A tyrosine set among aspartates and glutamates is the most distinctive residue on one helical face of the Spo0E-like sporulation regulatory protein from Clostridia. This protein was the target for a series of antibody Fv mutants, each made from and compared with the current lead. All structures and binding effects described here were computed, and would need confirmation by experiment.

The target sequence was: MSKIVNITSKEDKDQKLQDIANSLQELKDVMAEVIEAYEEDNADSRKMDTLTEALDALEDAYEAVSDVLLEEL

The starting Fv was: VH: EVQLVQSGAEVKKPGSSVKVSCKASGGTFRAFYISWVRQAPGQGLEWMGGIDLFFGTTNYAQKFQGRVTITADESTSTAYMELSSLRSEDTAVYYCARGLRGKERHLFASWGQGTLVTVSS VL: NFMLTQPHSVSESPGKTVTISCTRSSGNGRLRSAYWYQQRPGSAPTTVIYRNDKRFSGVPDRFSGSIDSSSNSASLTISGLKTEDEADYYCQSRDYVRSQYVFGGGTKLTVL

Modelled complex:
């Protein structure tokens, strides 16, 4: 059995982090679409507030990931 | 401490296009959100669109969809707004503004000095 | 996008208090955040209040903000009015559905 070593290169982990940022952007877009659909169906204000908080959390995660990628440069 | 400096005033004819520049100094340009906001004489502020410089994605107000293009050049730390098919009602001062990051990402914290675009025949 | 409605103008005497309202128009959505800007003639806007009730750096504590979800509105309050407060004031919020920004129509404050 070969030894387990850290084989993650700097570029590999940067690429994975970039992939996460891309996925977060897609999730933000889909969440906005979901929020619009619930608003059109007259969802109560508590549900709308909760969905908006989820979107804000996705934006926070996106910015945290992108901040790390920018500092790598 | 981020400063935004815009290009000078322009006089344009109806049907033409204008491209306003917004050069940023301070901070990390690719981390910026840049919006464009205009103000017709005696009127209020009107959001036109913006760009996320990390991803390069743009978002335009419906009123300007198809006429406005927002771009950026990282090598010169400069954002641009181009408005085509100009009409007299496009006479306005055009501002660029920088959004913060984090919890305050929806605040326009830094503003350029404004660029007067006059559209007259 | 929704609309943000402000009174067109307000006036009050030096030393008094004024409140400027900002109300989100019809629809099922609620006003979740408000940002306030001051603009003097010939100048770019500057920030006064951000995220509802927080004063921007250098803004005197006689400026305050609030938000009231039940009335779908936000308020900018200026106490101890000074003649230097005479300016246009704009509220702004985010349209989360469209990922866009909306400004109120603006309020001209006159200090008499």
């Amino acid at each position: 059995m070969s030894k387990i070593v850290n084989i993650t290169s700097k570029e590999d982990k940067d690429q994975k982090l970039q992939d996460i940022a891309n996925s977060l952007q897609e999730l933000k877009d889909v969440m906005a679409e979901v929020i619009e659909a619930y608003e059109e169906d007259n969802a109560d204000s508590r549900k709308m507030d909760t969905l908006t908080e989820a979107l804000d959390a996705l934006e926070d995660a996106y910015e945290a990931v992108s901040d790390v990628l920018l500092e790598e440069l | 401490e981020v400063q935004l400096v815009q290009s000078g005033a322009e006089v344009k004819k109806p049907g033409s296009s204008v491209k306003v520049s917004c050069k940023a100094s301070g901070g990390t340009f690719r981390a910026f959100y840049i919006s464009w906001v205009r103000q017709a004489p005696g009127q209020g502020l009107e959001w036109m669109g913006g760009i996320d410089l990390f991803f390069g994605t743009t978002n335009y107000a419906q009123k300007f969809q198809g006429r406005v293009t927002i771009t950026a050049d990282e090598s010169t730390s400069t954002a641009y707004m181009e408005l085509s098919s100009l009409r007299s009602e496009d006479t306005a001062v055009y501002y660029c503004a920088r959004g913060l990051r984090g919890k305050e990402r929806h605040l326009f914290a830094s503003w350029g000095q404004g660029t007067l675009v006059t559209v007259s025949s | 996008n929704f609309m943000l409605t402000q009174p067109h103008s307000v006036s009050e005497s030096p030393g008094k208090t004024v409140t400027i309202s900002c109300t989100r128009s019809s629809g099922n959505g609620r006003l979740r955040s408000a940002y306030w800007y001051q603009q003097r003639p010939g100048s770019a806007p500057t920030t006064v209040i951000y995220r509802n009730d927080k004063r921007f750096s250098g803004v005197p504590d006689r400026f305050s903000g609030s938000i009231d979800s039940s009335s779908n509105s936000a308020s900018l309050t200026i106490s101890g009015l000074k003649t230097e407060d005479e300016a246009d004031y704009y509220c702004q919020s985010r349209d989360y559905v469209r990922s866009q920004y909306v400004f109120g129509g603006g309020t001209k404050l006159t200090v008499l």

Numbering runs sequentially along each chain, not by an antibody scheme. Binder residues are labelled heavy or light, and unlabelled residues belong to the target.

Taken on its own, heavy Arg30→Asn in CDR-H1 was predicted to disfavor binding. The edit replaced a long cationic side chain with a short neutral amide. Losing positive charge may have mattered against so acidic a target, but neither the start nor the mutant could be placed on it reliably, so no contact explained the result.

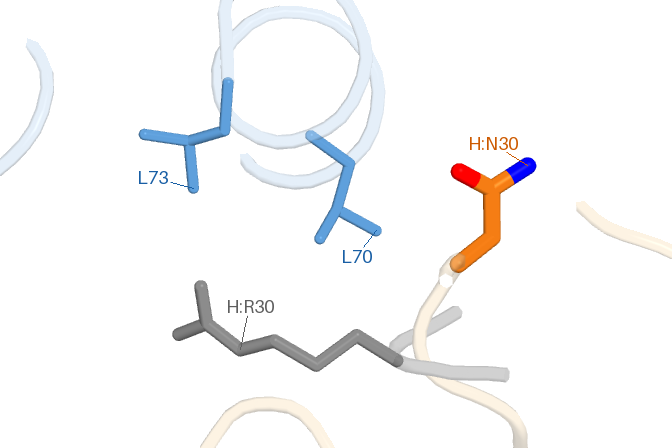
Heavy Arg30→Asn is shown near Leu70 and Leu73, with the old side chain in gray, the new one in orange and target residues in blue. Dashes in these pictures mark polar contacts in a single prediction; a bond that most other predictions lack is treated as absent in the text.

Heavy Lys103→Tyr in CDR-H3 yielded a binder expected to grip the target less firmly than the current lead, still the starting design. Another positive charge was removed, this time for an aromatic ring, but the binding geometry was again too uncertain to supply a reason.

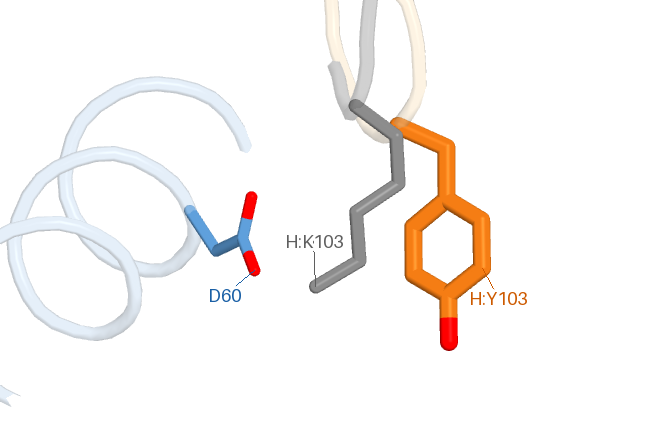
Heavy Lys103→Tyr is shown with target Asp60.

When heavy Phe55→Tyr in CDR-H2 and heavy Arg105→Ser in CDR-H3 were introduced together, the computed verdict was impairment. One edit added a hydroxyl to a ring and the other removed a guanidinium group. With no dependable model of the complex, their effects could not be separated.

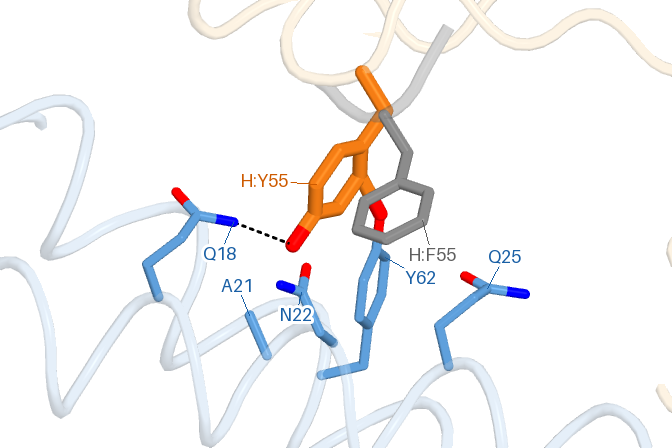
Heavy Phe55→Tyr is shown with target Gln18, Ala21, Asn22, Gln25 and Tyr62.

Taken alone, the heavy Arg105→Ser mutant was predicted to bind less tightly than the current lead. This edit was therefore unfavorable even without its partner, although the Fv still had no settled orientation from which to read contacts.

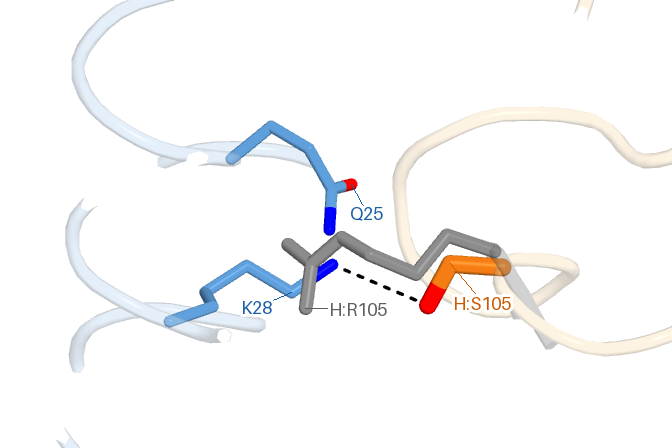
Heavy Arg105→Ser is shown with target Gln25 and Lys28, with the old binder superimposed on the new pose.

Given light Gly29→Ser in CDR-L1, the binder was expected to bind the target better. The complex could now be modelled with confidence, and the new serine formed a hydrogen bond to Glu39. That bond may have helped, as may the reduced flexibility of a loop with one less glycine. This mutant became the current lead.

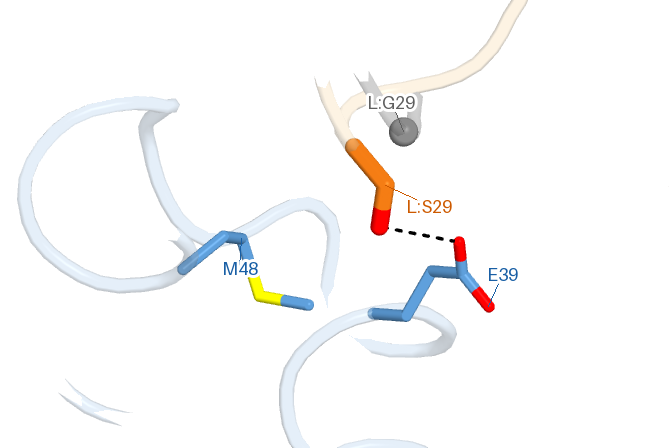
Light Gly29→Ser is shown with target Glu39 and Met48.

Repeated on its own in this background, heavy Arg105→Ser appeared in the predictions to disfavor binding strongly. In the lead, the arginine formed salt bridges with Asp56, Glu59, Asp60 and Glu63 and lay against both glutamates. Serine has neither the reach nor the charge to engage this acidic cluster, which probably explains why the mutant lost its defined placement.

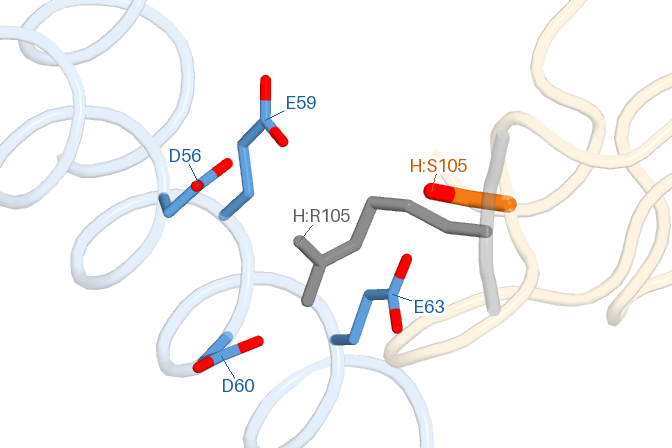
Heavy Arg105→Ser is overlaid on the earlier design's pose, beside target Asp56, Glu59, Asp60 and Glu63.

Heavy Gly102→Arg in CDR-H3, together with light Arg32→Tyr in CDR-L1, yielded a binder predicted to grip the target far more firmly. Heavy Arg102 kept the glycine's backbone hydrogen bond to Glu63, added a salt bridge to Asp60 and rested against Glu63 and Ala64. Light Tyr32 preserved packing against Thr52 and Glu53, and replaced a salt bridge to Asp56 with a hydrogen bond and close packing.

Elsewhere, heavy Ala31 met Glu72, heavy Arg105 bonded to the Asp56 backbone and heavy His106 bonded to Glu59, while heavy Tyr33 lost its packing against Glu63. Neither edit could be credited separately, and both were carried forward.

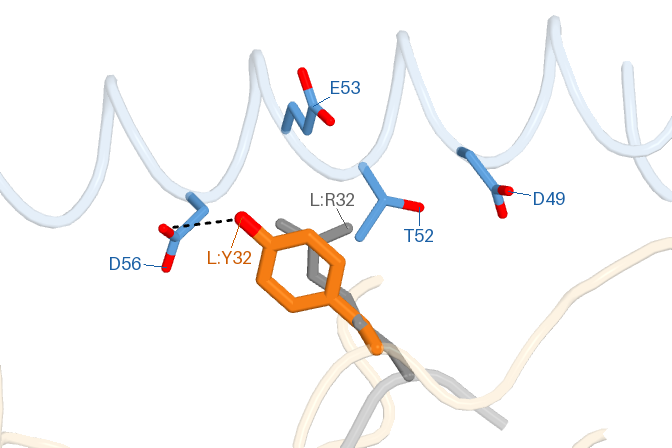
Light Arg32→Tyr is shown with target Asp49, Thr52, Glu53 and Asp56.

With light Tyr96→Arg introduced in CDR-L3, the predicted verdict was severe impairment. The tyrosine had lain across Thr52, Leu55, Asp56 and Glu59 and hydrogen-bonded to Asp56, whereas the arginine touched and bonded to Thr52 alone. The newly acquired hydrogen bonds of heavy Arg105 and heavy His106 also disappeared, as did the contact between light Tyr32 and Glu53. Even among acidic residues, positive charge seemed a poor substitute for a ring covering the helix.

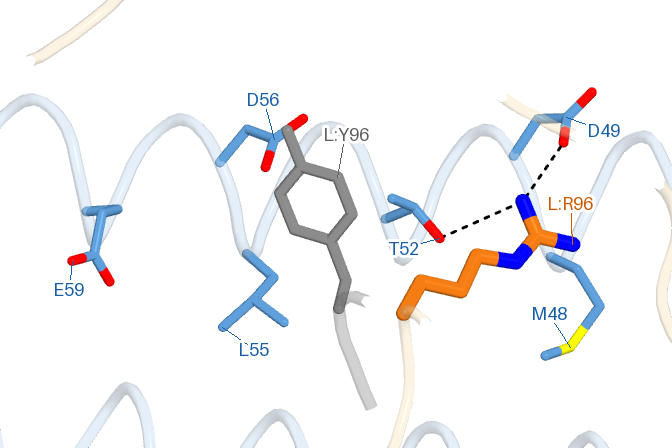
Light Tyr96→Arg is shown with target Met48, Asp49, Thr52, Leu55, Asp56 and Glu59.

Taken alone, the light Tyr96→Trp mutant was modelled as binding about as tightly as the current lead. Tryptophan covered the same residues without the hydrogen bond to Asp56, while heavy Thr28 gained a backbone hydrogen bond to Glu72 and light Val97 reached Glu39. Aromatic packing thus seemed more important here than the hydroxyl, although the new contacts may have offset its loss. The lead kept its tyrosine.

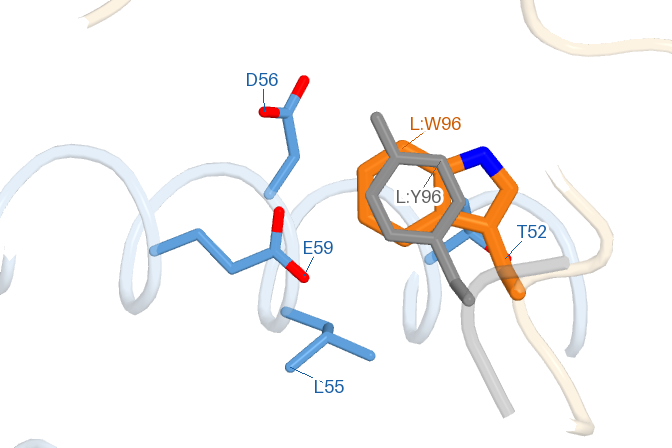
Light Tyr96→Trp is shown with target Thr52, Leu55, Asp56 and Glu59.

Given heavy Ala31→Tyr in CDR-H1, the binder was expected to bind worse. Alanine had touched only Glu72, and tyrosine retained that contact, added packing against Asp67 and Leu70, and hydrogen-bonded to Asp67. The contacts did not explain the decline, a reminder that a larger interface need not be a better one.

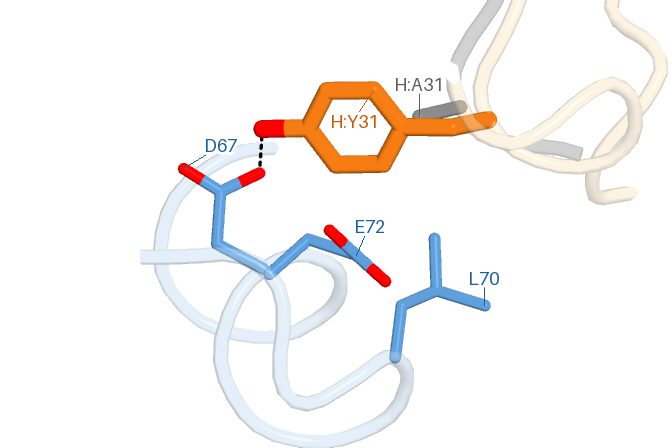
Heavy Ala31→Tyr is shown with target Asp67, Leu70 and Glu72.

On its own, light Tyr32→Met was computed to disfavor binding markedly. Methionine still lay against Thr52 and Glu53 but neither touched nor bonded to Asp56. Heavy Arg101 also lost its packing against Glu63 and its hydrogen bonds to Ser66 and the Glu63 backbone, although light Val97 gained contact with target Ala32. A flexible side chain with no hydrogen-bond donor apparently could not hold Asp56 as the phenol had.

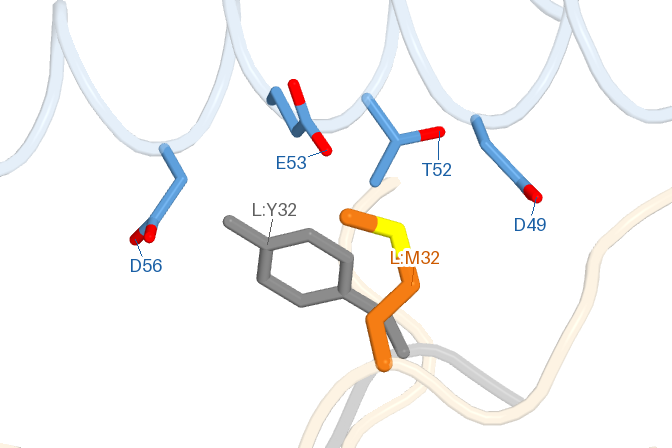
Light Tyr32→Met is shown with target Asp49, Thr52, Glu53 and Asp56.

Combining light Ser29→Leu with light Tyr32→Asp yielded a binder whose predicted grip was far weaker than the lead's. The edits removed the groups that had hydrogen-bonded to Glu39 and Asp56, and no reliable complex emerged. Repulsion of the new aspartate by Glu53 and Asp56 was a plausible cause, but the leucine may also have contributed.

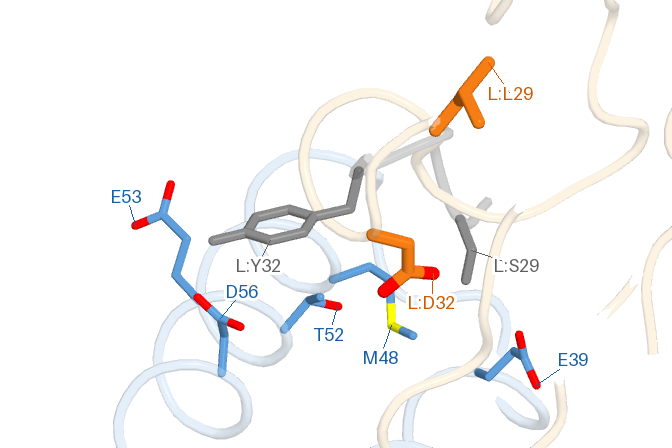
Light Tyr32→Asp and light Ser29→Leu are overlaid on the earlier design's pose, beside target Glu39, Met48, Thr52, Glu53 and Asp56.

When heavy Asp52→Tyr in CDR-H2 and light Arg98→Glu in CDR-L3 were introduced, the computed verdict was a large impairment. In the lead, the aspartate hydrogen-bonded to Tyr62 and the arginine formed a salt bridge with Glu39. The mutant could not be positioned with confidence. Crowding at Tyr62, charge repulsion at Glu39, or both could have been responsible.

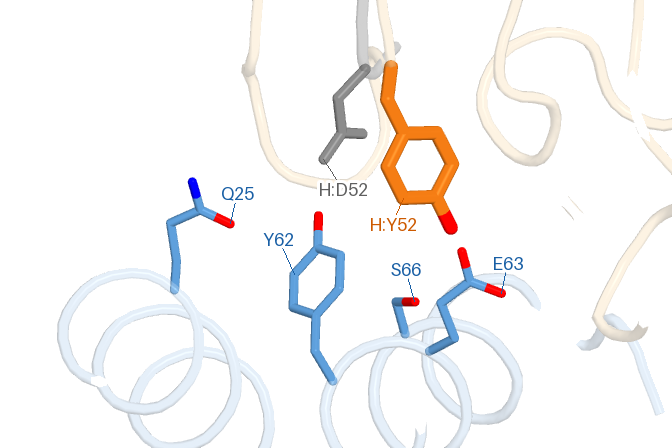
Heavy Asp52→Tyr is overlaid on the earlier design's pose, beside target Gln25, Tyr62, Glu63 and Ser66.

Taken alone, the heavy Phe55→Ser mutant was predicted to bind more tightly than the current lead. Phenylalanine had pressed against Ala21, Asn22, Gln25 and Tyr62, whereas serine only grazed the last two. No new contact accounted for the gain, though a small polar residue may have suited this partly polar patch better than a bulky ring. The edit was retained.

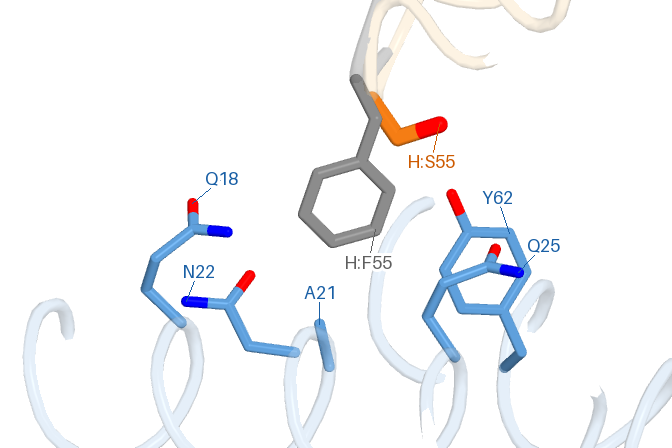
Heavy Phe55→Ser is shown with target Gln18, Ala21, Asn22, Gln25 and Tyr62.

Given light Asn28→Ile in CDR-L1, the binder was expected to bind less well. Asparagine had hydrogen-bonded to the backbones of Glu39 and Ala43, where a target helix gives way to a loop, while nestling against Glu39, Asn42 and Met48. Isoleucine kept that packing and extended it to Ala43 but made neither bond, and light Tyr32 lost its hydrogen bond to Asp56. The exposed backbone probably needed a polar partner.

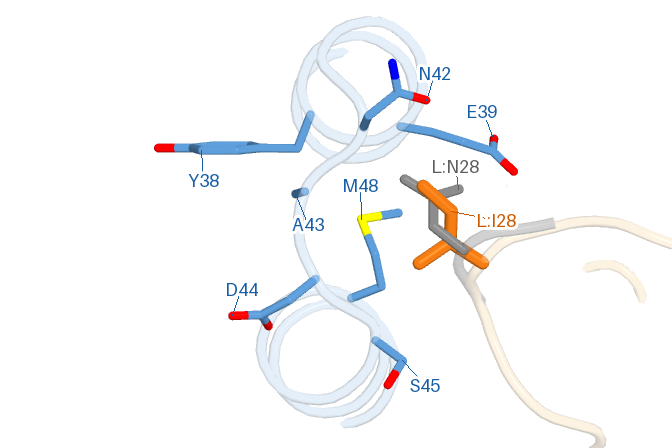
Light Asn28→Ile is shown with target Tyr38, Glu39, Asn42, Ala43, Asp44, Ser45 and Met48.

The best design overall therefore carried heavy Phe55→Ser, heavy Gly102→Arg, light Gly29→Ser and light Arg32→Tyr. It had a confidently modelled interface and was predicted to bind far better than the start.

Its sequence was: VH: EVQLVQSGAEVKKPGSSVKVSCKASGGTFRAFYISWVRQAPGQGLEWMGGIDLFSGTTNYAQKFQGRVTITADESTSTAYMELSSLRSEDTAVYYCARGLRRKERHLFASWGQGTLVTVSS VL: NFMLTQPHSVSESPGKTVTISCTRSSGNSRLYSAYWYQQRPGSAPTTVIYRNDKRFSGVPDRFSGSIDSSSNSASLTISGLKTEDEADYYCQSRDYVRSQYVFGGGTKLTVL

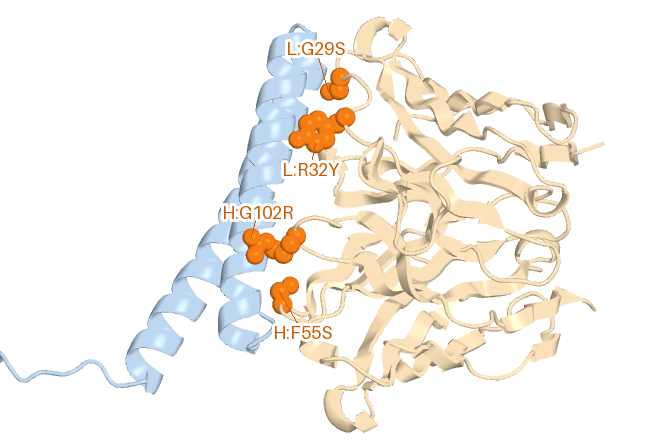
The final complex is shown with the target in pale blue, the binder in pale orange and the side chains that differ from the start as orange spheres.

Overall, the predictions favored a binder that met the target's acidic helix with arginines and well-placed aromatic rings. Heavy Arg105 engaged the cluster from Asp56 to Glu63, flanked by heavy Arg102 at Asp60 and heavy Arg101 at Asp67. Light position 96 favored tyrosine or tryptophan, and light position 32 did best with a tyrosine that both covered and bonded to Asp56, although it arrived together with heavy Arg102. Near Glu39, the preference was for the small polar side chains of light Asn28 and light Ser29, even though the serine's hydrogen bond was not evident in the final model, with light Arg98 supplying a salt bridge. Beside Tyr62, the favored design had a small residue at heavy position 55 and a hydrogen-bond acceptor in heavy Asp52.

The predictions argued against removing the heavy-chain positive charges tested, giving up either of those light-chain rings, or exchanging backbone hydrogen bonds for hydrophobic bulk. They also disfavored enlarging heavy Ala31 to tyrosine and, on the evidence of paired edits only, placing new carboxylates opposite the target's own.